Biochemist: The target is a stress-response A/B barrel domain-containing protein from Poaceae.

Its sequence is: MAPRSIALALRSSLQSHSECGMGEVKHLCLVKFKEGVVVEDVLKGMADLAAQMDMVKSFEWGQDVLNQEMLTQGFTHVFSLTFASADDLTAYVSHEKHAAFAATFMAALEKVVVIDFPVAIAKPPPQA

The starting nanobody is: QLQLVETGGGLVKPGGSLRLSCVVSGFTLNDYYMAWVRQAPGKELEWVSSINGRFGLIYYEDSVKGRFTISTDNAKNTLYLQMSSLKPEDTAVYYCARLVYDYRRGTPVPDHWGQGTQVTVSS

Modelled complex:
């Protein structure tokens, strides 16, 4: 039986001596919205939530533009939140405002994949 | 103080109509996913309908679709369930519930609900 959540694995890692060396963690959600959902309102609600949550370092989202269902497996939108640490991700997920909004958000989805991962950079951005 | 108070239940004949109301206090109604759930005698709780009034997200259980209408009145902080074409199988205690996402269960769950209002559909 394998763990079902990256967030759970990160908490176990902290208890077992393992560490996220660079600190930053991304919370990535791939979604397909149910028929009839006013997607723009849901997107605004997510942005409003992120703006109120100090532990959210950044928030971005996008809609797939290529419409290659074989490659996208039917997902249409992606949400990416960045946290300074795994502890900040845990605080976000357990926050009352997140729990309230997430009930509405998840109900709007036909399907969703959530992946949480520590950031690894193989090619740093160019220096100014 | 968080409160949810259901009213509008009663005895009605098959084919009749009732309008349930849920007045909430201590929170803004349209910020939450809200639900009507019911429990018939000897049966488990059943999700009837749900709404988030801010985003216009509405769900109906198949057995009530086309007969029940959920709505909100933000000015009165009130959730409604308009029931029509009532059947004896609609007999239950109806609860107004506020939903939050339970990360461990992966599903919305009630965090608060009222005392319920009895609806009885009988000849």

Structural biologist: All the structures and outcomes we discuss are computed predictions, and none is an experimental measurement.

Biochemist: Numbering each chain sequentially, what does N52H+Y103L do in the nanobody?

Structural biologist: It is predicted to be very harmful. In the starting binder, N52 in CDR2 hydrogen-bonds to and packs against target T104, while Y103 in CDR3 rests on target V93. The variant cannot be placed reliably, so its contacts are unknown. A histidine ring may fit poorly where the smaller amide sits, but this pair cannot separate the two mutations.

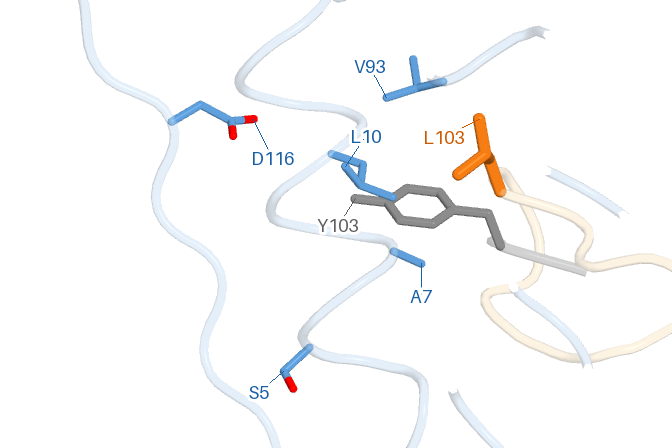
Y103L is shown with the old side chain in gray, the new one in orange and target residues, including A7, V93 and D116, in blue. In every panel, a dashed line is a polar contact in that particular model; the text counts only contacts that most of the models share.

Biochemist: What about Y101V?

Structural biologist: Predicted affinity decreases sharply from the starting design. Binder Y101, in CDR3, makes a backbone-to-backbone hydrogen bond with target A99 and lies across target A102, A103 and M106, all helical residues. No dependable complex emerges with valine, which is probably too short to cover that surface.

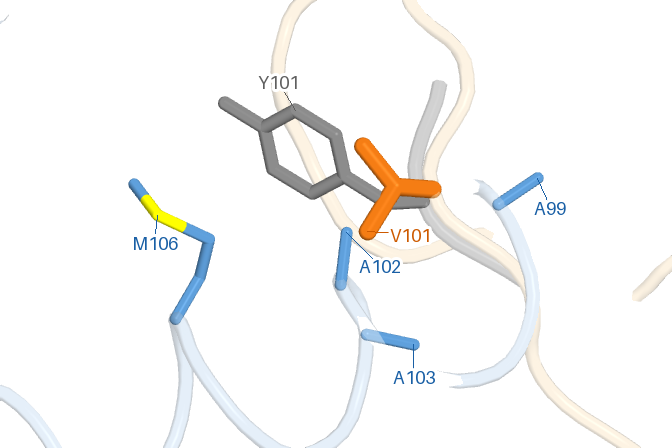
Y101V is overlaid on the starting pose beside target A99, A102, A103 and M106.

Biochemist: And Y101I?

Structural biologist: That also underperforms the starting design by a wide margin in silico, and its binding mode is uncertain. Isoleucine is larger than valine, yet being hydrophobic is apparently not enough. Both lack the flat ring of tyrosine, and both branch next to the backbone, which might disturb the hydrogen bond to target A99.

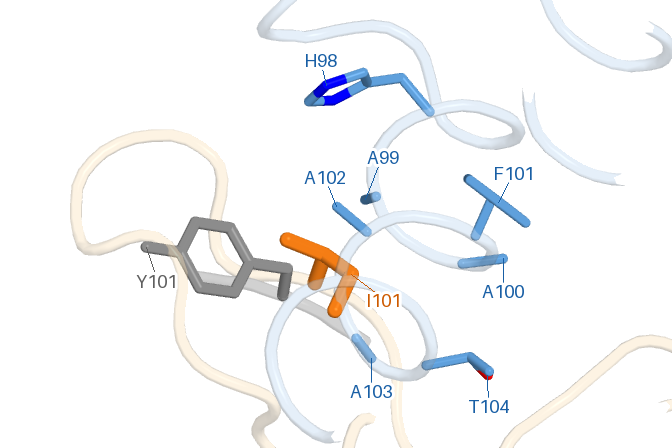
Y101I is overlaid on the starting pose, with target H98 through T104 drawn.

Biochemist: How does Y32L+Y103R fare?

Structural biologist: It is expected to reduce affinity, so the starting design remains the current lead. Binder Y32, in CDR1, normally touches target A100, and binder Y103 touches target V93. The variant has no trustworthy pose. Losing aromatic cover over these small nonpolar residues could explain the cost, as could bringing a charge near the valine.

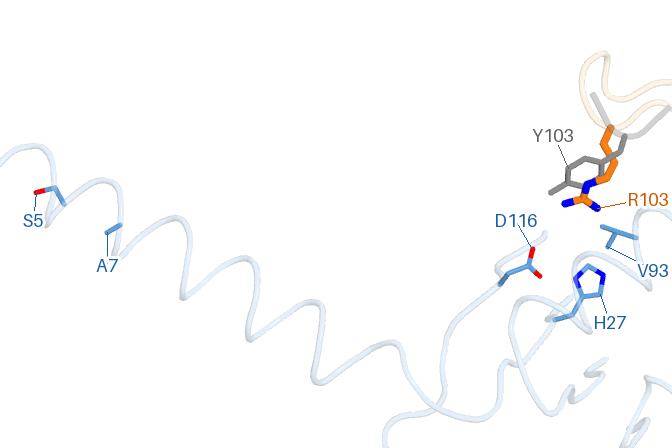
Y103R is shown with target residues including H27, V93 and D116.

Biochemist: What happens with N52Y+L57Y?

Structural biologist: The pair is predicted to be strongly deleterious. In the current lead, both CDR2 residues meet target T104, and binder L57 also reaches target V37 and A108. Two bulky rings may crowd this shared space, though with no reliable structure for the variant that remains an inference.

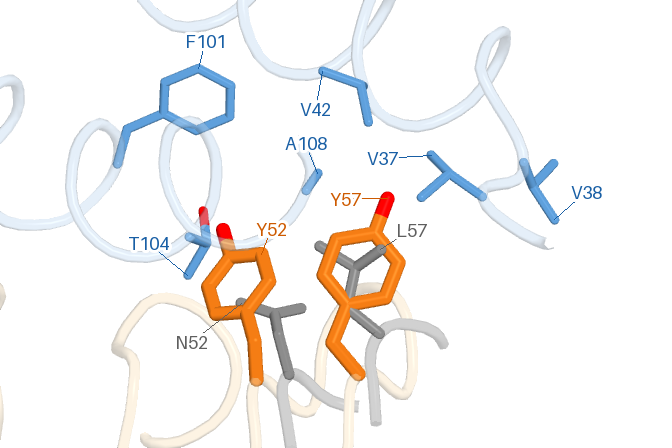
N52Y+L57Y is shown with target residues including V37, F101, T104 and A108.

Biochemist: And Y33L?

Structural biologist: Predicted affinity increases, and this variant becomes the current lead. The CDR1 tyrosine contacts target A103 and A107, and leucine keeps both while adding target T104. Elsewhere, binder Y32 gains a hydrogen bond to target E96, binder Y59 meets target A107, and binder P108 meets target M106, although binder L57 loses its packing against target A108. A more compact hydrophobic side chain may let the surrounding loops settle better against the helix.

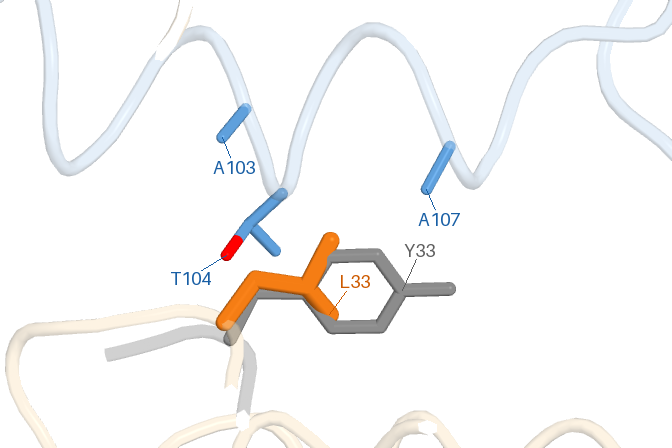
Y33L is shown beside target A103, T104 and A107.

Biochemist: From there, what does L33R do?

Structural biologist: It is expected to reduce affinity greatly. Binder L33 faces target A103, T104 and A107, a mostly nonpolar patch with no acidic residue to balance arginine. The variant cannot be positioned with confidence, but burying a long, charged side chain there is a likely problem.

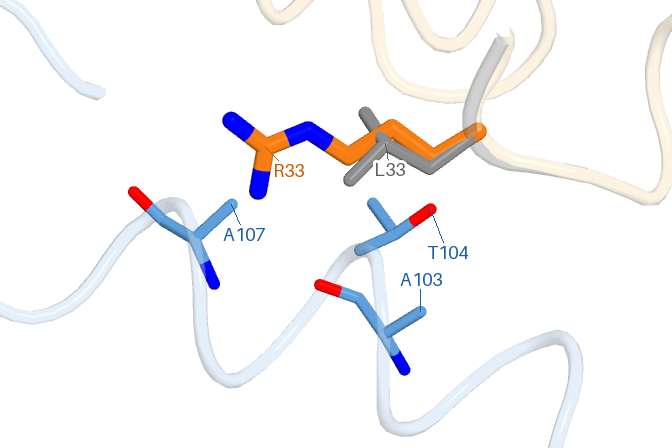
L33R is overlaid on the earlier pose beside target A103, T104 and A107.

Biochemist: How about L33Y+Y103L?

Structural biologist: It underperforms the current lead in silico. The restored tyrosine still touches target A103, T104 and A107, and binder L103 still touches target V93. Binder L57 picks up target T104 and A108, but binder Y59 and P108 lose target A107 and M106, respectively. This partly reverses the changes seen with Y33L, although either mutation could contribute.

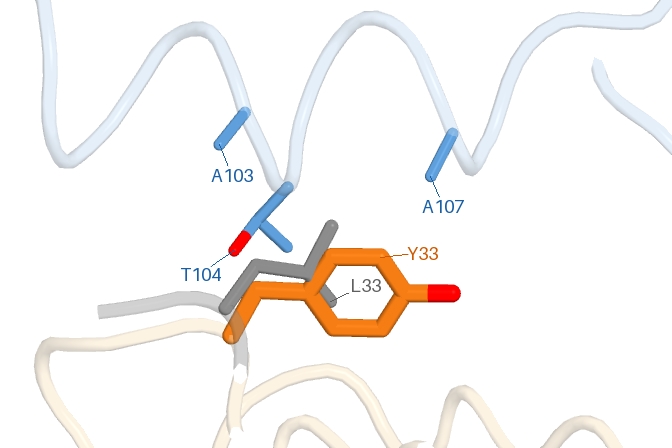
L33Y is shown beside target A103, T104 and A107.

Biochemist: And Y103L alone?

Structural biologist: It is predicted to be neutral, and the current lead keeps Y103. Leucine maintains the contact with target V93, while binder P108 loses target M106 at no evident cost. A nonpolar side chain without a ring seems sufficient here. That points to L33Y as the liability in the previous variant. It also casts suspicion on N52H in N52H+Y103L, less firmly because the background differs.

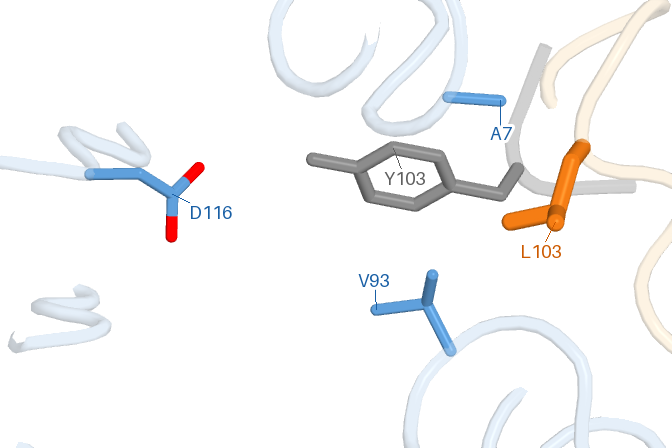
Y103L is shown with target A7, V93 and D116.

Biochemist: What does L57V+T107R do?

Structural biologist: The combination is predicted to be beneficial, and both mutations join Y33L in the current lead. Binder L57 only grazes target V37, V42, T104 and A108, whereas valine packs against target A107 and A108. Binder position 107, in CDR3, makes no persistent contact as either threonine or arginine.

The nanobody also shifts on the target. Binder F55 gains a backbone-to-backbone hydrogen bond with target V38 and packs against target V42 while leaving target G45. The hydrogen bonds from binder Y32 to target E96 and from binder N52 to target T104 disappear. The shorter valine may allow CDR2 to reseat, but neither mutation can take the credit alone.

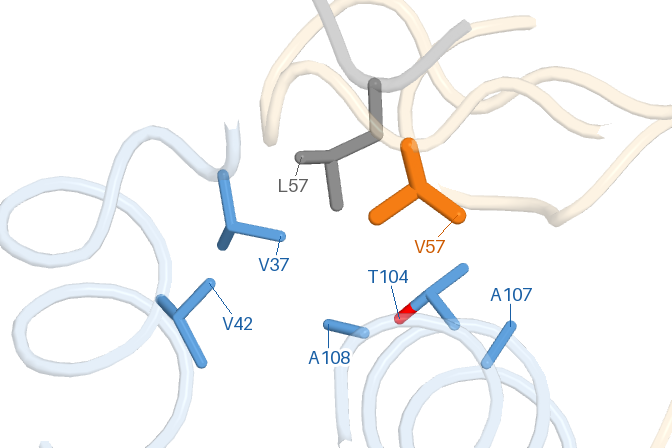
L57V is shown with target V37, V42, T104, A107 and A108.

Biochemist: And V57A?

Structural biologist: Predicted affinity decreases, so valine stays. Alanine keeps the contact with target A108 but no longer reaches target A107. It seems too small to span both of those methyl side chains.

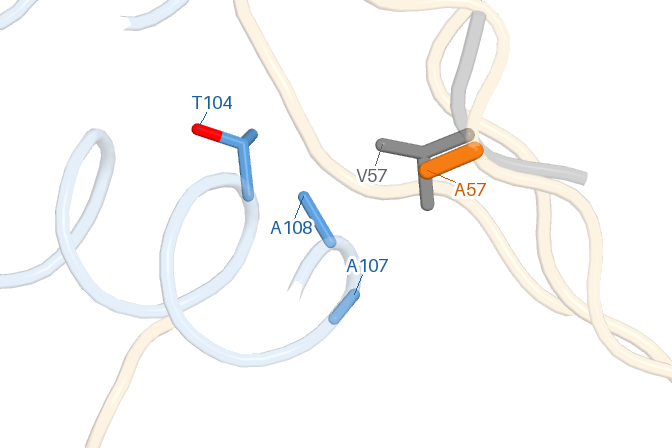
V57A is shown beside target T104, A107 and A108.

Biochemist: How does L33W fare?

Structural biologist: It is predicted to be very harmful. Leucine fits against target A103, T104 and A107, while tryptophan yields no credible bound arrangement. Because tryptophan is also hydrophobic, size is the likelier problem, in keeping with tyrosine doing less well than leucine here.

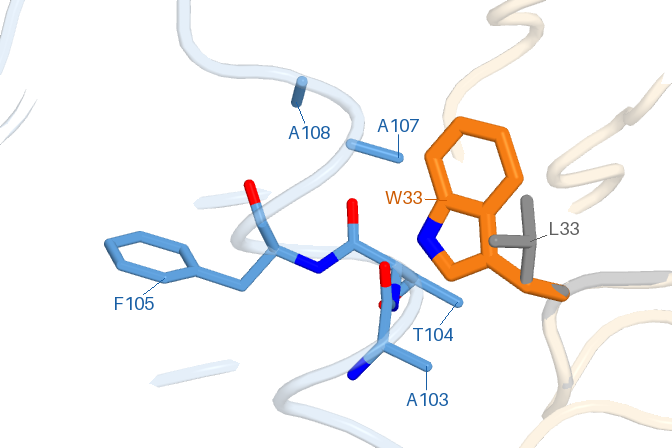
L33W is overlaid on the earlier pose beside target A103, T104, F105, A107 and A108.

Biochemist: What about G53S?

Structural biologist: This mutation is expected to enhance affinity, and it is carried into the current lead. Neither glycine nor serine at this CDR2 position holds a stable contact with the target, so the contacts do not explain the gain. Serine has less backbone freedom and might steady the loop bearing binder F55 and V57, but that is conjecture.

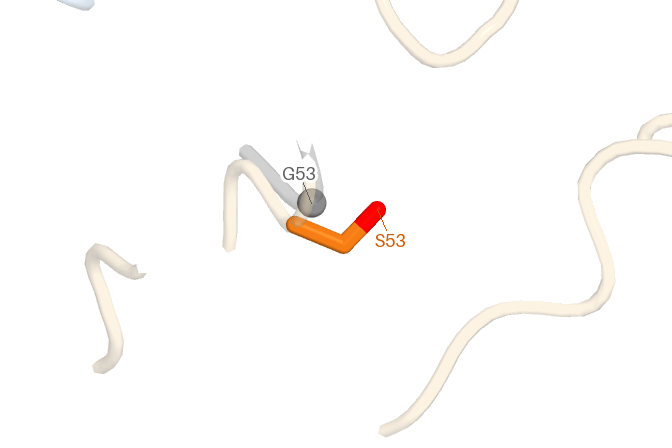
G53S is shown with no target residue near enough to be drawn.

Biochemist: And L33Y+V100T?

Structural biologist: That variant underperforms the current lead in silico. Tyrosine retains the contacts with target A103, T104 and A107. In CDR3, binder V100 sits against target A99, whereas threonine merely brushes target A99, A100 and A103. Binder Y103 gains a hydrogen bond to target H98 and packing against target H98 and A99, which evidently does not compensate. A hydroxyl may suit these alanines less well than a methyl, but L33Y is already suspect, so the effect of V100T is unresolved.

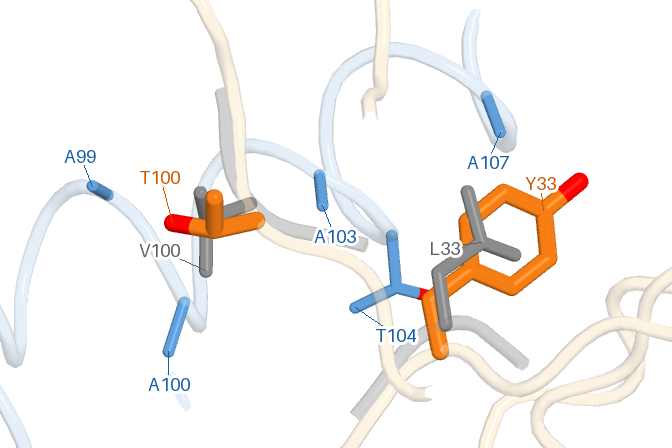
L33Y+V100T is shown with target A99, A100, A103, T104 and A107.

Biochemist: What does L33R do in this background?

Structural biologist: Predicted affinity again decreases steeply. The leucine's fit against target A103, T104 and A107 gives way to an uncertain pose. The mutations adopted since the earlier L33R variant apparently make this patch no more welcoming to a long, charged side chain.

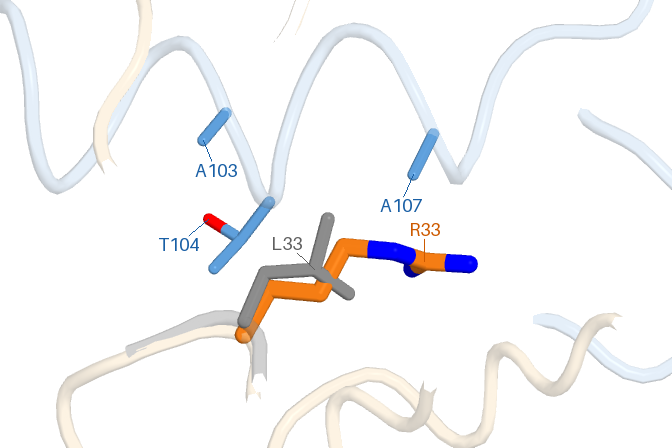
L33R is superimposed on the earlier pose, with target A103, T104 and A107 drawn.

Biochemist: Which design comes out best overall?

Structural biologist: The one carrying Y33L+G53S+L57V+T107R. It far outperforms the starting nanobody in silico, and its interface is modelled with confidence.

Its sequence is: QLQLVETGGGLVKPGGSLRLSCVVSGFTLNDYLMAWVRQAPGKELEWVSSINSRFGVIYYEDSVKGRFTISTDNAKNTLYLQMSSLKPEDTAVYYCARLVYDYRRGRPVPDHWGQGTQVTVSS

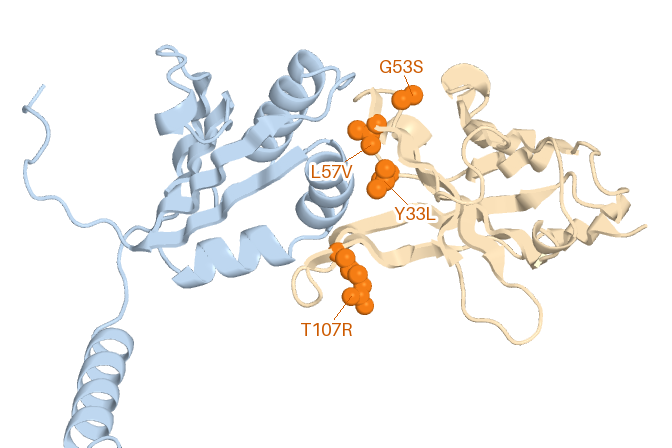
The whole final complex is shown with the target in pale blue, the binder in pale orange and the side chains that differ from the start as orange spheres.

Biochemist: So what does this target want from a binder?

Structural biologist: The predictions favor close, mostly nonpolar packing along the target's alanine-rich helical stretch from A99 to A108. At binder position 33 they favor leucine, facing target A103, T104 and A107. At binder position 57, valine covers target A107 and A108. Binder position 101 does best as tyrosine, lying over target A99, A102, A103 and M106 with a backbone hydrogen bond to A99.

Binder F55 supplies another backbone hydrogen bond, to target V38, and packs against target D41, V42, F101 and T104, while binder R54 rests on target D41. No variant tests either residue. Binder Y32, N52 and V100 meet target A100, T104 and A99, respectively, and are reasonable to keep, although they change only in paired mutations. Binder position 103 accepts tyrosine or leucine against target V93. Away from the contacts, serine is favored over glycine at binder position 53, while the contribution of binder R107 remains unknown.

The predictions argue against arginine or large rings at binder position 33, valine or isoleucine at 101, alanine at 57, and tyrosines at 52 and 57 together. Overall they favor medium-sized aliphatic side chains around target A107, with the aromatic rings of binder F55 and Y101 flanking them.